# Editing a minibinder against a Flavobacterium DUF6252 protein

The target was a DUF6252 family protein from Flavobacterium sp., possibly one domain of it.

Target sequence: MRKLLLLSVSILMVTLTACSSNDSNDNTTPTYIKFKVDDVTYAYQAETNTSLKKIITGRVGEGSTYREISLSMPVNPKVGSHKIVVDPSSANDAYTASFAPNSDTNSDGAIGKIIITSIDFKFIRGTFYFYADYGPTGAFINDGEFVADK

Starting minibinder: MSKKVELEMILKVHLEGLKKPLELKLKKTVEDNDKAIEEVIKDFIEIFKFKIKRLLKEDPNLTPVKIGDDDIKVEKKLIEN

Predicted structure:
């Protein structure tokens, strides 16, 4: 039997609500960033920061347990498929990404694809996959999915 | 739901000057249609090229190689019925 219902819903929401809440509204937050590395699924709360660029970030942990994924895009991105490129100049129209498997990671760049599937009045949604280069090593982030505040 | 495949591509290439072959495995769930699969194959090939270019830039003693069909293995497995 495939574990469809185990994967998509209960892991993320149960862990968030079990720790923190006397407030019945905490378990209704729809934002997340989810992806796989080496067949291990990660799902984090998605945070959006918009200034010169729109940056969607998921992060947890500290030190050797720290992990962070970040997607950077134009302030007003378009629905559709966009290449993830290496862009050291932080161009306003570039789509870039990063994955930090710990606090000491030196990213040399990443390439792949972000697909923005919808943008409505509150949320931006999409999928992604990319390879992050760390020099002698690297990580392939696949089956990425996000729902984030616009 | 039964219209998805797991696409896996493995690059294994010996660069002259490396102690071990470069091996890079990429896999992803893709819709089971030719356009979607072909697009991901192209993206994976670009990732392979990217990594090789980065290694060659970092070590000038490595010899450039052309990636041939024998260096890349492609496998598709149906997901779910």
């Amino acid at each position: 039997m495939r574990k469809l219902l185990l994967l998509s819903v209960s892991i993320l929401m149960v862990t968030l609500t079990a720790c923190s809440s006397n407030d019945s509204n905490d378990n209704t937050t729809p934002t997340y960033i989810k992806f796989k590395v080496d067949d291990v699924t990660y799902a984090y709360q998605a945070e959006t920061n918009t200034s010169l660029k729109k940056i969607i970030t998921g992060r947890v942990g500290e030190g050797s347990t720290y992990r962070e994924i970040s997607l950077s895009m134009p302030v007003n991105p378009k629905v559709g498929s966009h290449k993830i490129v290496v862009d050291p100049s932080s161009a306003n129209d570039a789509y870039t990404a990063s994955f930090a498997p710990n606090s000491d990671t030196n990213s040399d760049g990443a390439i792949g694809k972000i697909i923005i599937t919808s943008i409505d009045f509150k949320f931006i949604r999409g999928t992604f996959y990319f390879y992050a280069d760390y020099g002698p090593t690297g990580a392939f982030i696949n089956d990425g999915e996000f729902v984030a505040d616009k | 739901m039964s219209k998805k495949v797991e696409l896996e591509m493995i690059l294994k290439v010996h660069l002259e000057g490396l102690k071990k072959p470069l091996e890079l495995k990429l896999k992803k769930t893709v819709e089971d249609n030719d356009k979607a699969i072909e697009e991901v194959i192209k993206d994976f090939i670009e990732i392979f090229k990217f990594k090789i270019k980065r290694l060659l830039k970092e070590d000038p003693n490595l010899t450039p190689v052309k990636i041939g069909d024998d260096d890349i293995k492609v496998e598709k497995k149906l997901i779910e019925n």

All structures and effects on binding described here are computational predictions, presumably sensible but not measured.

## Round 1

K28R/R54K was expected to reduce affinity greatly relative to the starting design. Binder K28 had rested against target Y129, while binder R54, on the first helix, had formed a salt bridge with target D133 and a hydrogen bond to the D108 backbone. Both edits preserved positive charge, yet the variant could not be placed reliably, leaving the cause unclear.

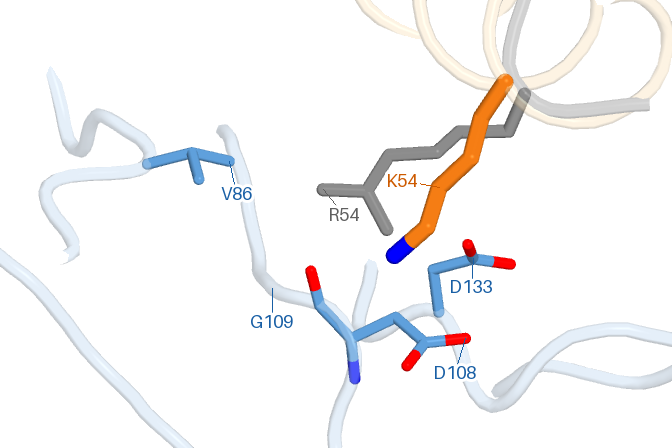
R54K overlaid on the earlier pose, with the old side chain gray, the new one orange and target V86, D108 and D133 blue. Each close-up shows one of several predicted models, with close polar atoms joined by dashes; the text counts only contacts that most of the models share.

## Round 2

D43Q/F50E brought a predicted loss. On the binder's helix, Q43 still touched target Y129 but lost the aspartate's hydrogen bond to it and its salt bridge to K113. Binder F50 had covered target V86, I111, Y131 and D133; in the shifted pose, E50 kept only I111 and paired with target K83. The new charge pair probably could not repay the lost contacts.

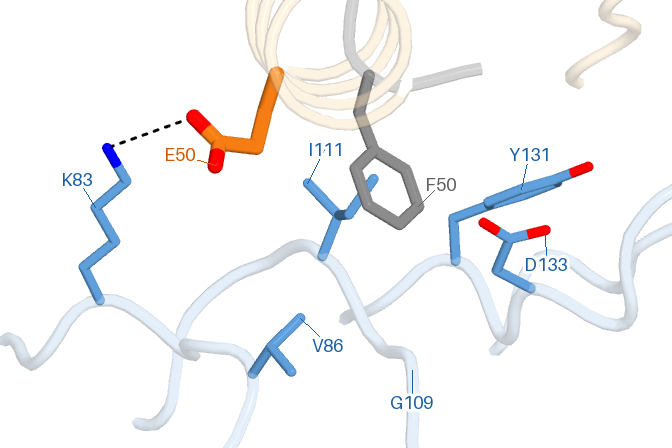
F50E beside target K83, V86, I111, Y131 and D133.

## Round 3

With K27R/F44D, the design was predicted to bind far worse. K27, on the binder's second strand, had paired with target D39, and helix residue F44 had lain against target Y129 and F140. No dependable pose emerged, perhaps because burying a carboxylate against aromatic rings is costly.

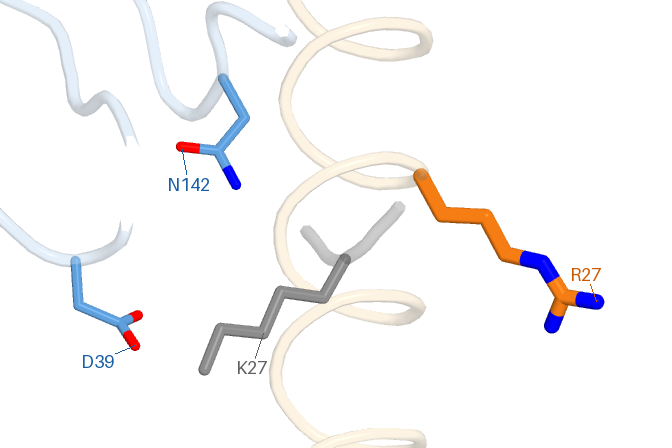
K27R overlaid on the earlier pose, near target D39 and N142.

## Round 4

K28L/E39W gave a large predicted loss. Binder K28 had contacted target Y129, whereas binder E39 had no steady partner. The variant's placement was uncertain, so the contacts could not show which hydrophobic replacement was at fault.

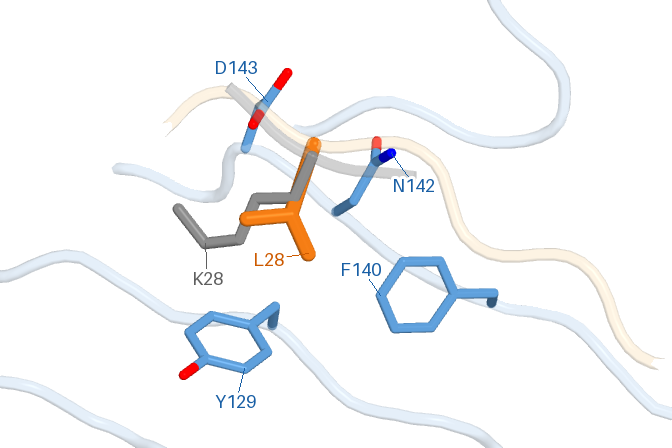
K28L overlaid on the earlier pose, near target Y129, F140, N142 and D143.

## Round 5

L24P/T29E was expected to reduce affinity sharply. On the binder's second strand, L24 had touched target Y131, and T29 had made a backbone hydrogen bond to target D143. Proline lacks an amide hydrogen and may have disrupted the strand, though there was no trustworthy pose to check.

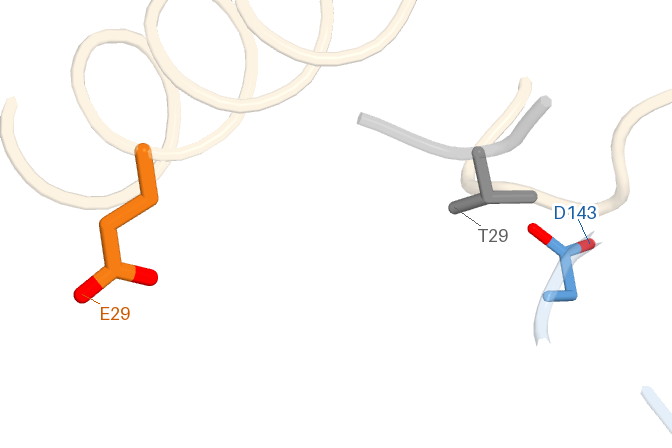
T29E overlaid on the earlier pose, near target D143.

## Round 6

V40F/K51R resulted in a large predicted loss. Binder V40 had only grazed target Y129, but K51 had hydrogen-bonded to target Y131 and the G135 and T137 backbones, and paired with D133. The bulkier replacements may have crowded the interface, but the modelled complex was too uncertain to tell.

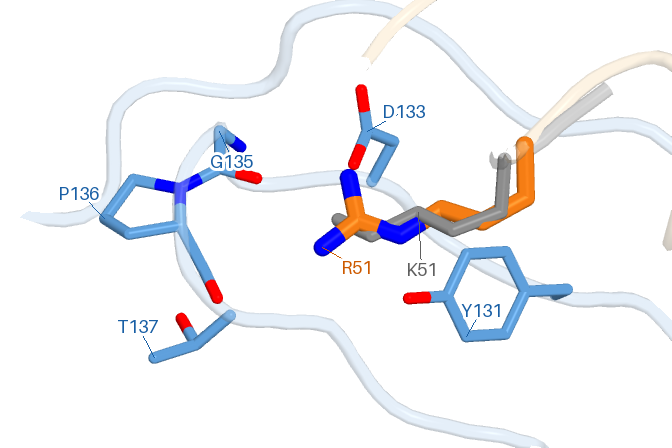
K51R overlaid on the earlier pose, near target Y131, D133, G135 and T137.

## Round 7

K28R/E80W was predicted to bind much worse. Binder R28 lay against target Y129 as the lysine had, and loop position 80 had no steady contact before or after. The pose shifted and binder F44 left target Y129, but these modest changes did not explain so large an effect.

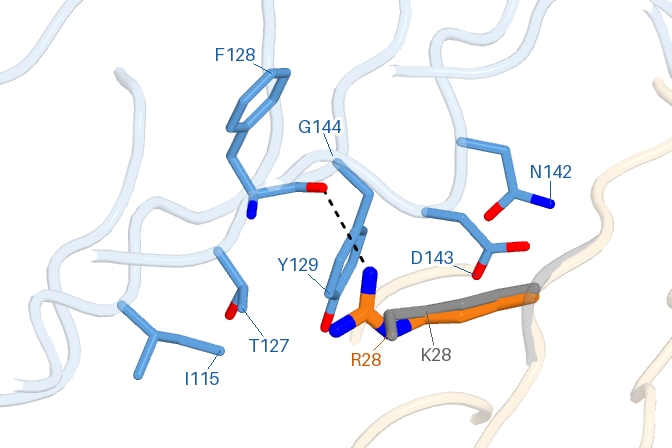
K28R near target Y129, N142 and D143, with the old binder overlaid on the new pose.

## Round 8

K51I/E58R was expected to enhance affinity. Binder E58 had sat close to two like charges, target D108 and D133; R58 formed salt bridges with both and touched G135. Binder I51 gave up the lysine's polar bonds but stayed against target Y131. Turning repulsion into attraction plausibly helped, although neither edit was tested alone. Both were carried forward in the current lead.

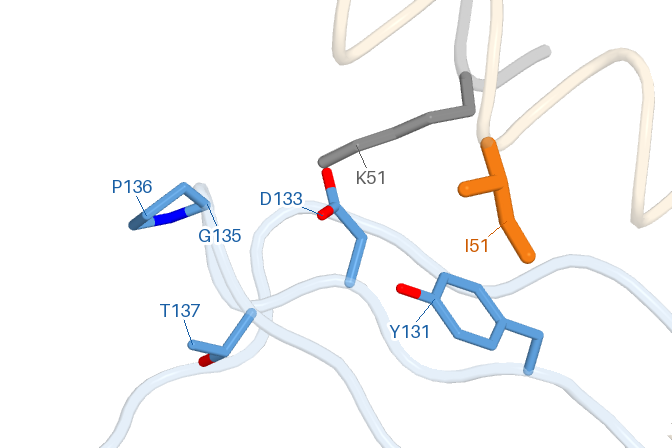
K51I beside target Y131, D133, G135 and T137.

## Round 9

Against the current lead, K27Y/V40W produced a large predicted loss. Binder Y27 replaced the salt bridge to target D39 with a hydrogen bond, and binder W40 found no steady partner. The pose shifted and binder T29 lost its hydrogen bonds to target D143, suggesting a less securely held strand.

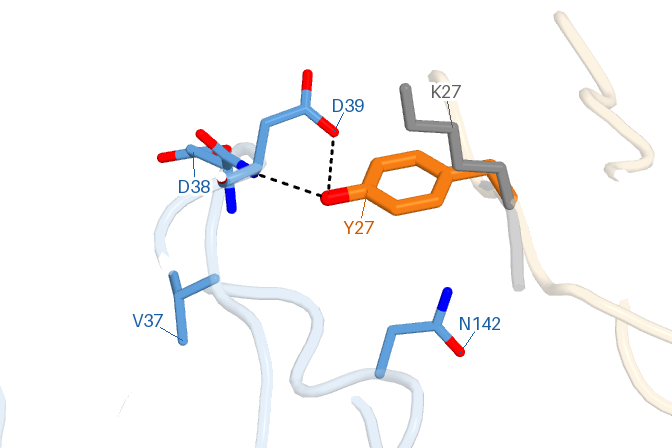
K27Y beside target V37, D38, D39 and N142.

## Round 10

The L26N/R54N variant was predicted to bind far worse. Binder L26 had leaned on target F140, and R54 in the current lead bridged target D108 and D133. Asparagine offers neither leucine's nonpolar surface nor arginine's charge and reach, which may be why no reliable pose was found.

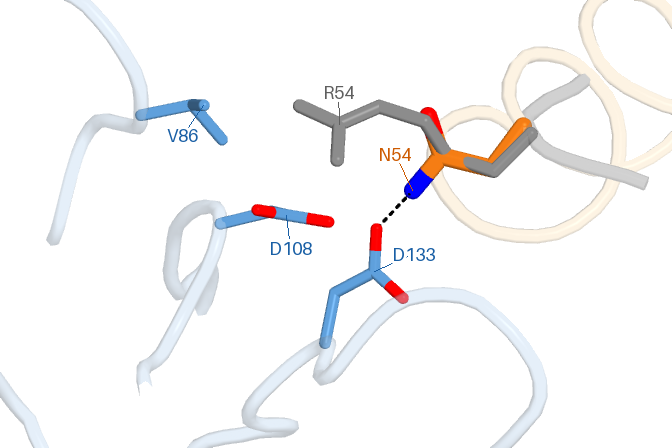
R54N beside target V86, D108 and D133.

## Round 11

K27H/E39D was expected to reduce affinity substantially. Binder H27 kept its backbone hydrogen bond to target N142 but lost the salt bridge to target D39. The binder's own position 39 stopped brushing target K113. As in round 9, the pose shifted and binder T29 released target D143, hinting that the lysine helped position the strand.

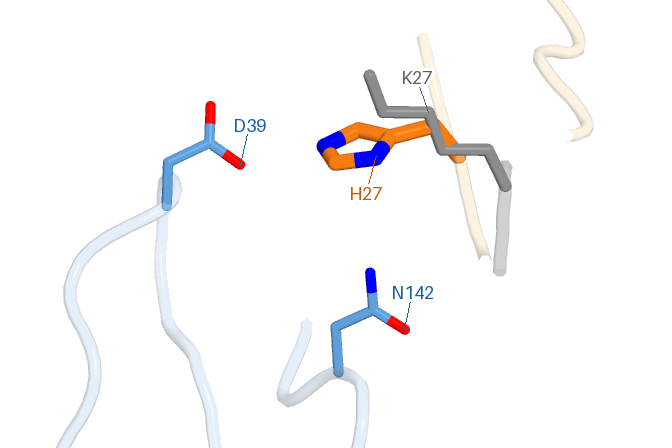
K27H beside target D39 and N142.

## Round 12

For L24D/R54H, the predicted loss was large. Binder L24 had only marginal target contact in the current lead, whereas R54 engaged target D108 and D133. A short, mostly neutral histidine probably could not replace those salt bridges, and aspartate tends to suit strands poorly. The variant had no convincing placement.

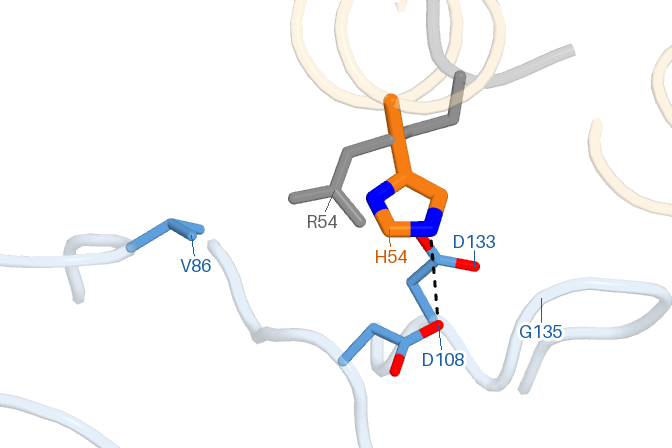
R54H beside target V86, D108, D133 and G135.

## Round 13

K28M/D32L brought a predicted gain. Where binder K28 had touched target Y129, M28 also reached F140 and N142; loop position 32 still had no steady contact. Flexible, nonpolar methionine may have fitted this aromatic patch well, though an indirect effect of D32L could not be excluded. Leucine at 28 had been part of a losing pair, so hydrophobicity alone was no guarantee. Both edits joined the current lead.

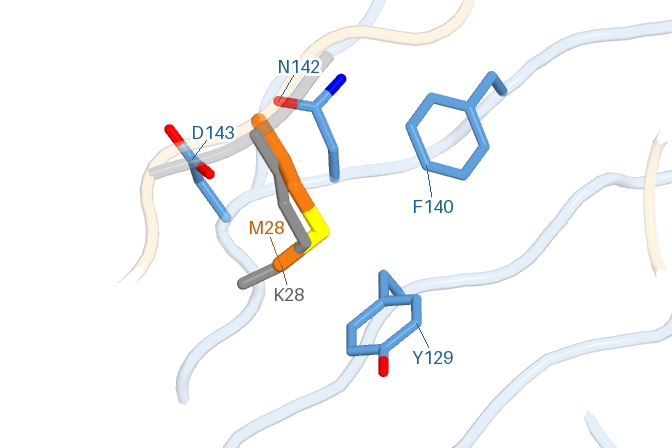
K28M beside target Y129, F140, N142 and D143.

## Round 14

N33D/I41K left predicted affinity essentially unchanged. Neither binder position, one in a loop and one in the helix, made steady target contact before or after, which probably explained the tolerance for new charges. The edits were not kept.

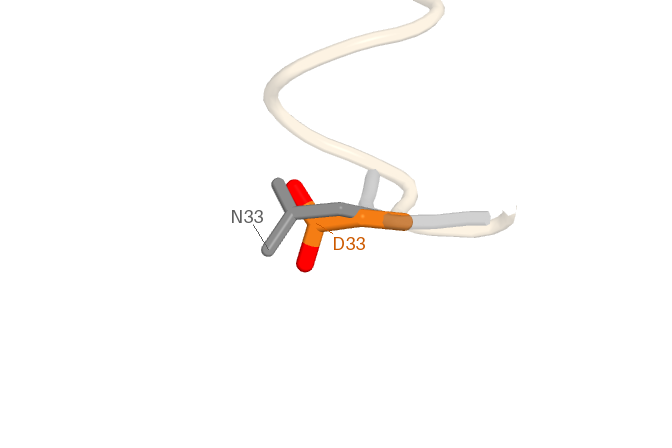
N33D, with no target residue close enough to be drawn.

## Round 15

E46K/R54Y was expected to reduce affinity greatly. Binder position 46 skimmed target I111 with either charge. Binder Y54, however, only grazed target V86 and D133, losing the arginine's salt bridges and hydrogen bond. Removing a positive charge from this acidic site seemed the likelier cause.

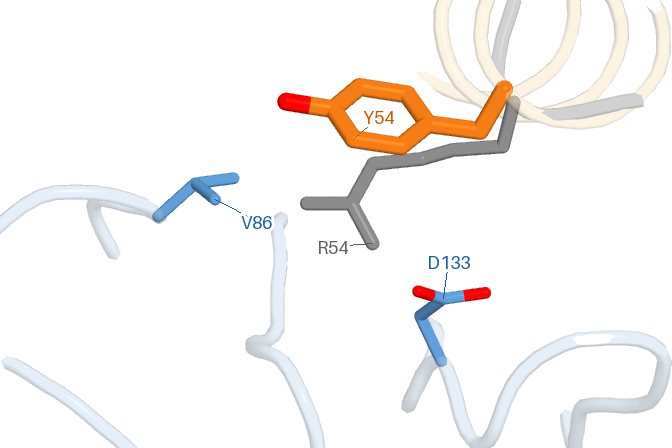
R54Y near target V86 and D133, with the old binder overlaid on the new pose.

## Round 16

With T29K/I47S, the design was predicted to bind worse. It took a different pose, in which binder K29 lacked the threonine's hydrogen bonds to target D143. Binder I47 had rested on target Y131, whereas the small, polar S47 hydrogen-bonded to target Y129, apparently too little compensation.

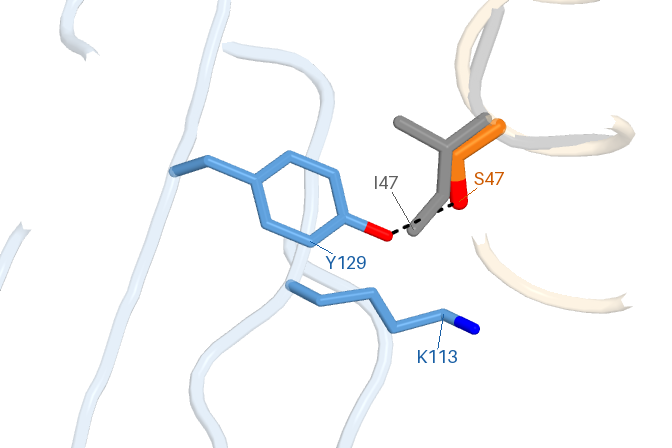
I47S near target K113 and Y129, with the old binder overlaid on the new pose.

## Round 17

M28H/R58N led to a large predicted loss. In a changed pose, binder H28 touched target Y129 and D143 but not F140 or N142. Binder N58 hydrogen-bonded to the target G135 backbone, without the salt bridges to D108 and D133. Either set of lost contacts could have mattered.

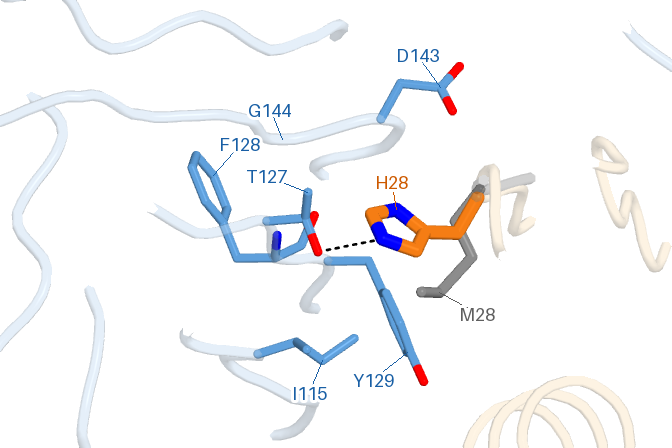
M28H near target Y129 and D143, with the old binder overlaid on the new pose.

## Round 18

T29R/D43L was predicted to bind much worse. Binder R29 kept the backbone hydrogen bond to target D143 but lost the threonine's second one. Binder L43 lay against target G112, K113 and Y129 without the aspartate's salt bridge or hydrogen bond. Nonpolar contact seemed a poor substitute for these polar pairings.

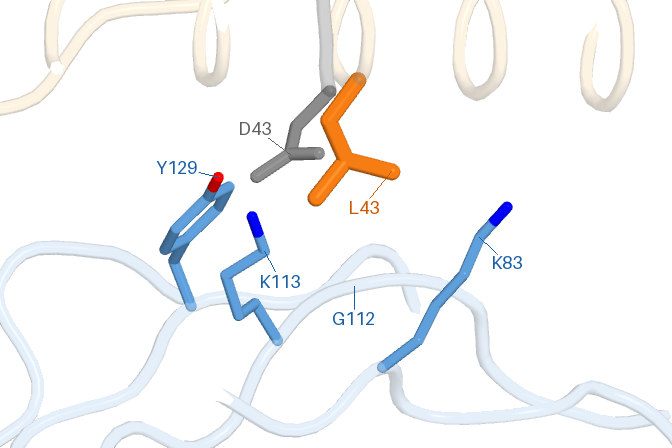
D43L beside target K83, G112, K113 and Y129.

## The final design and what the target favors

The best design carried K28M/D32L/K51I/E58R, from rounds 8 and 13, and was predicted to bind far better than the start.

Final sequence: MSKKVELEMILKVHLEGLKKPLELKLKMTVELNDKAIEEVIKDFIEIFKFIIKRLLKRDPNLTPVKIGDDDIKVEKKLIEN

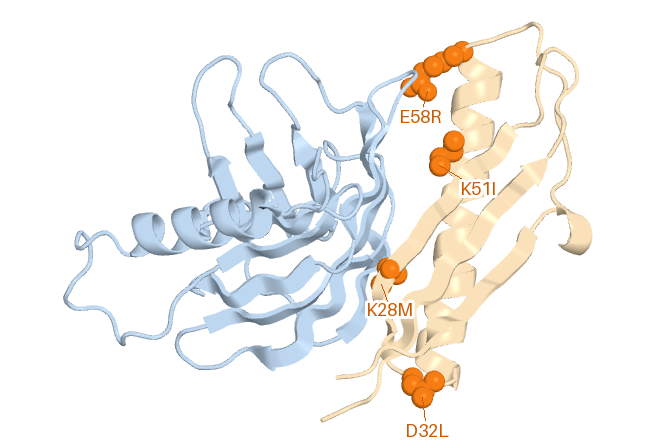
The final complex, with the target pale blue, the binder pale orange and side chains that differ from the start as orange spheres.

Because edits came in pairs, preferences at single positions are inferences. The predictions favored arginines at binder positions 54 and 58, facing target D108 and D133. They also favored nonpolar side chains over the target's aromatic strands: binder L26, M28 and F44 on target F140, and binder I47, F50 and I51 on target Y131. Polar pairs completed the interface, with binder K27 meeting target D39, T29 meeting target D143, and binder E39 and D43 meeting target K113.

The predictions disfavored variants that replaced binder K27, T29, D43 or R54, even conservatively, put acids at 44 or 50, or added bulky aromatics at 40. The binder they favored covered the target's rings with nonpolar side chains and met the surrounding charges with opposite ones.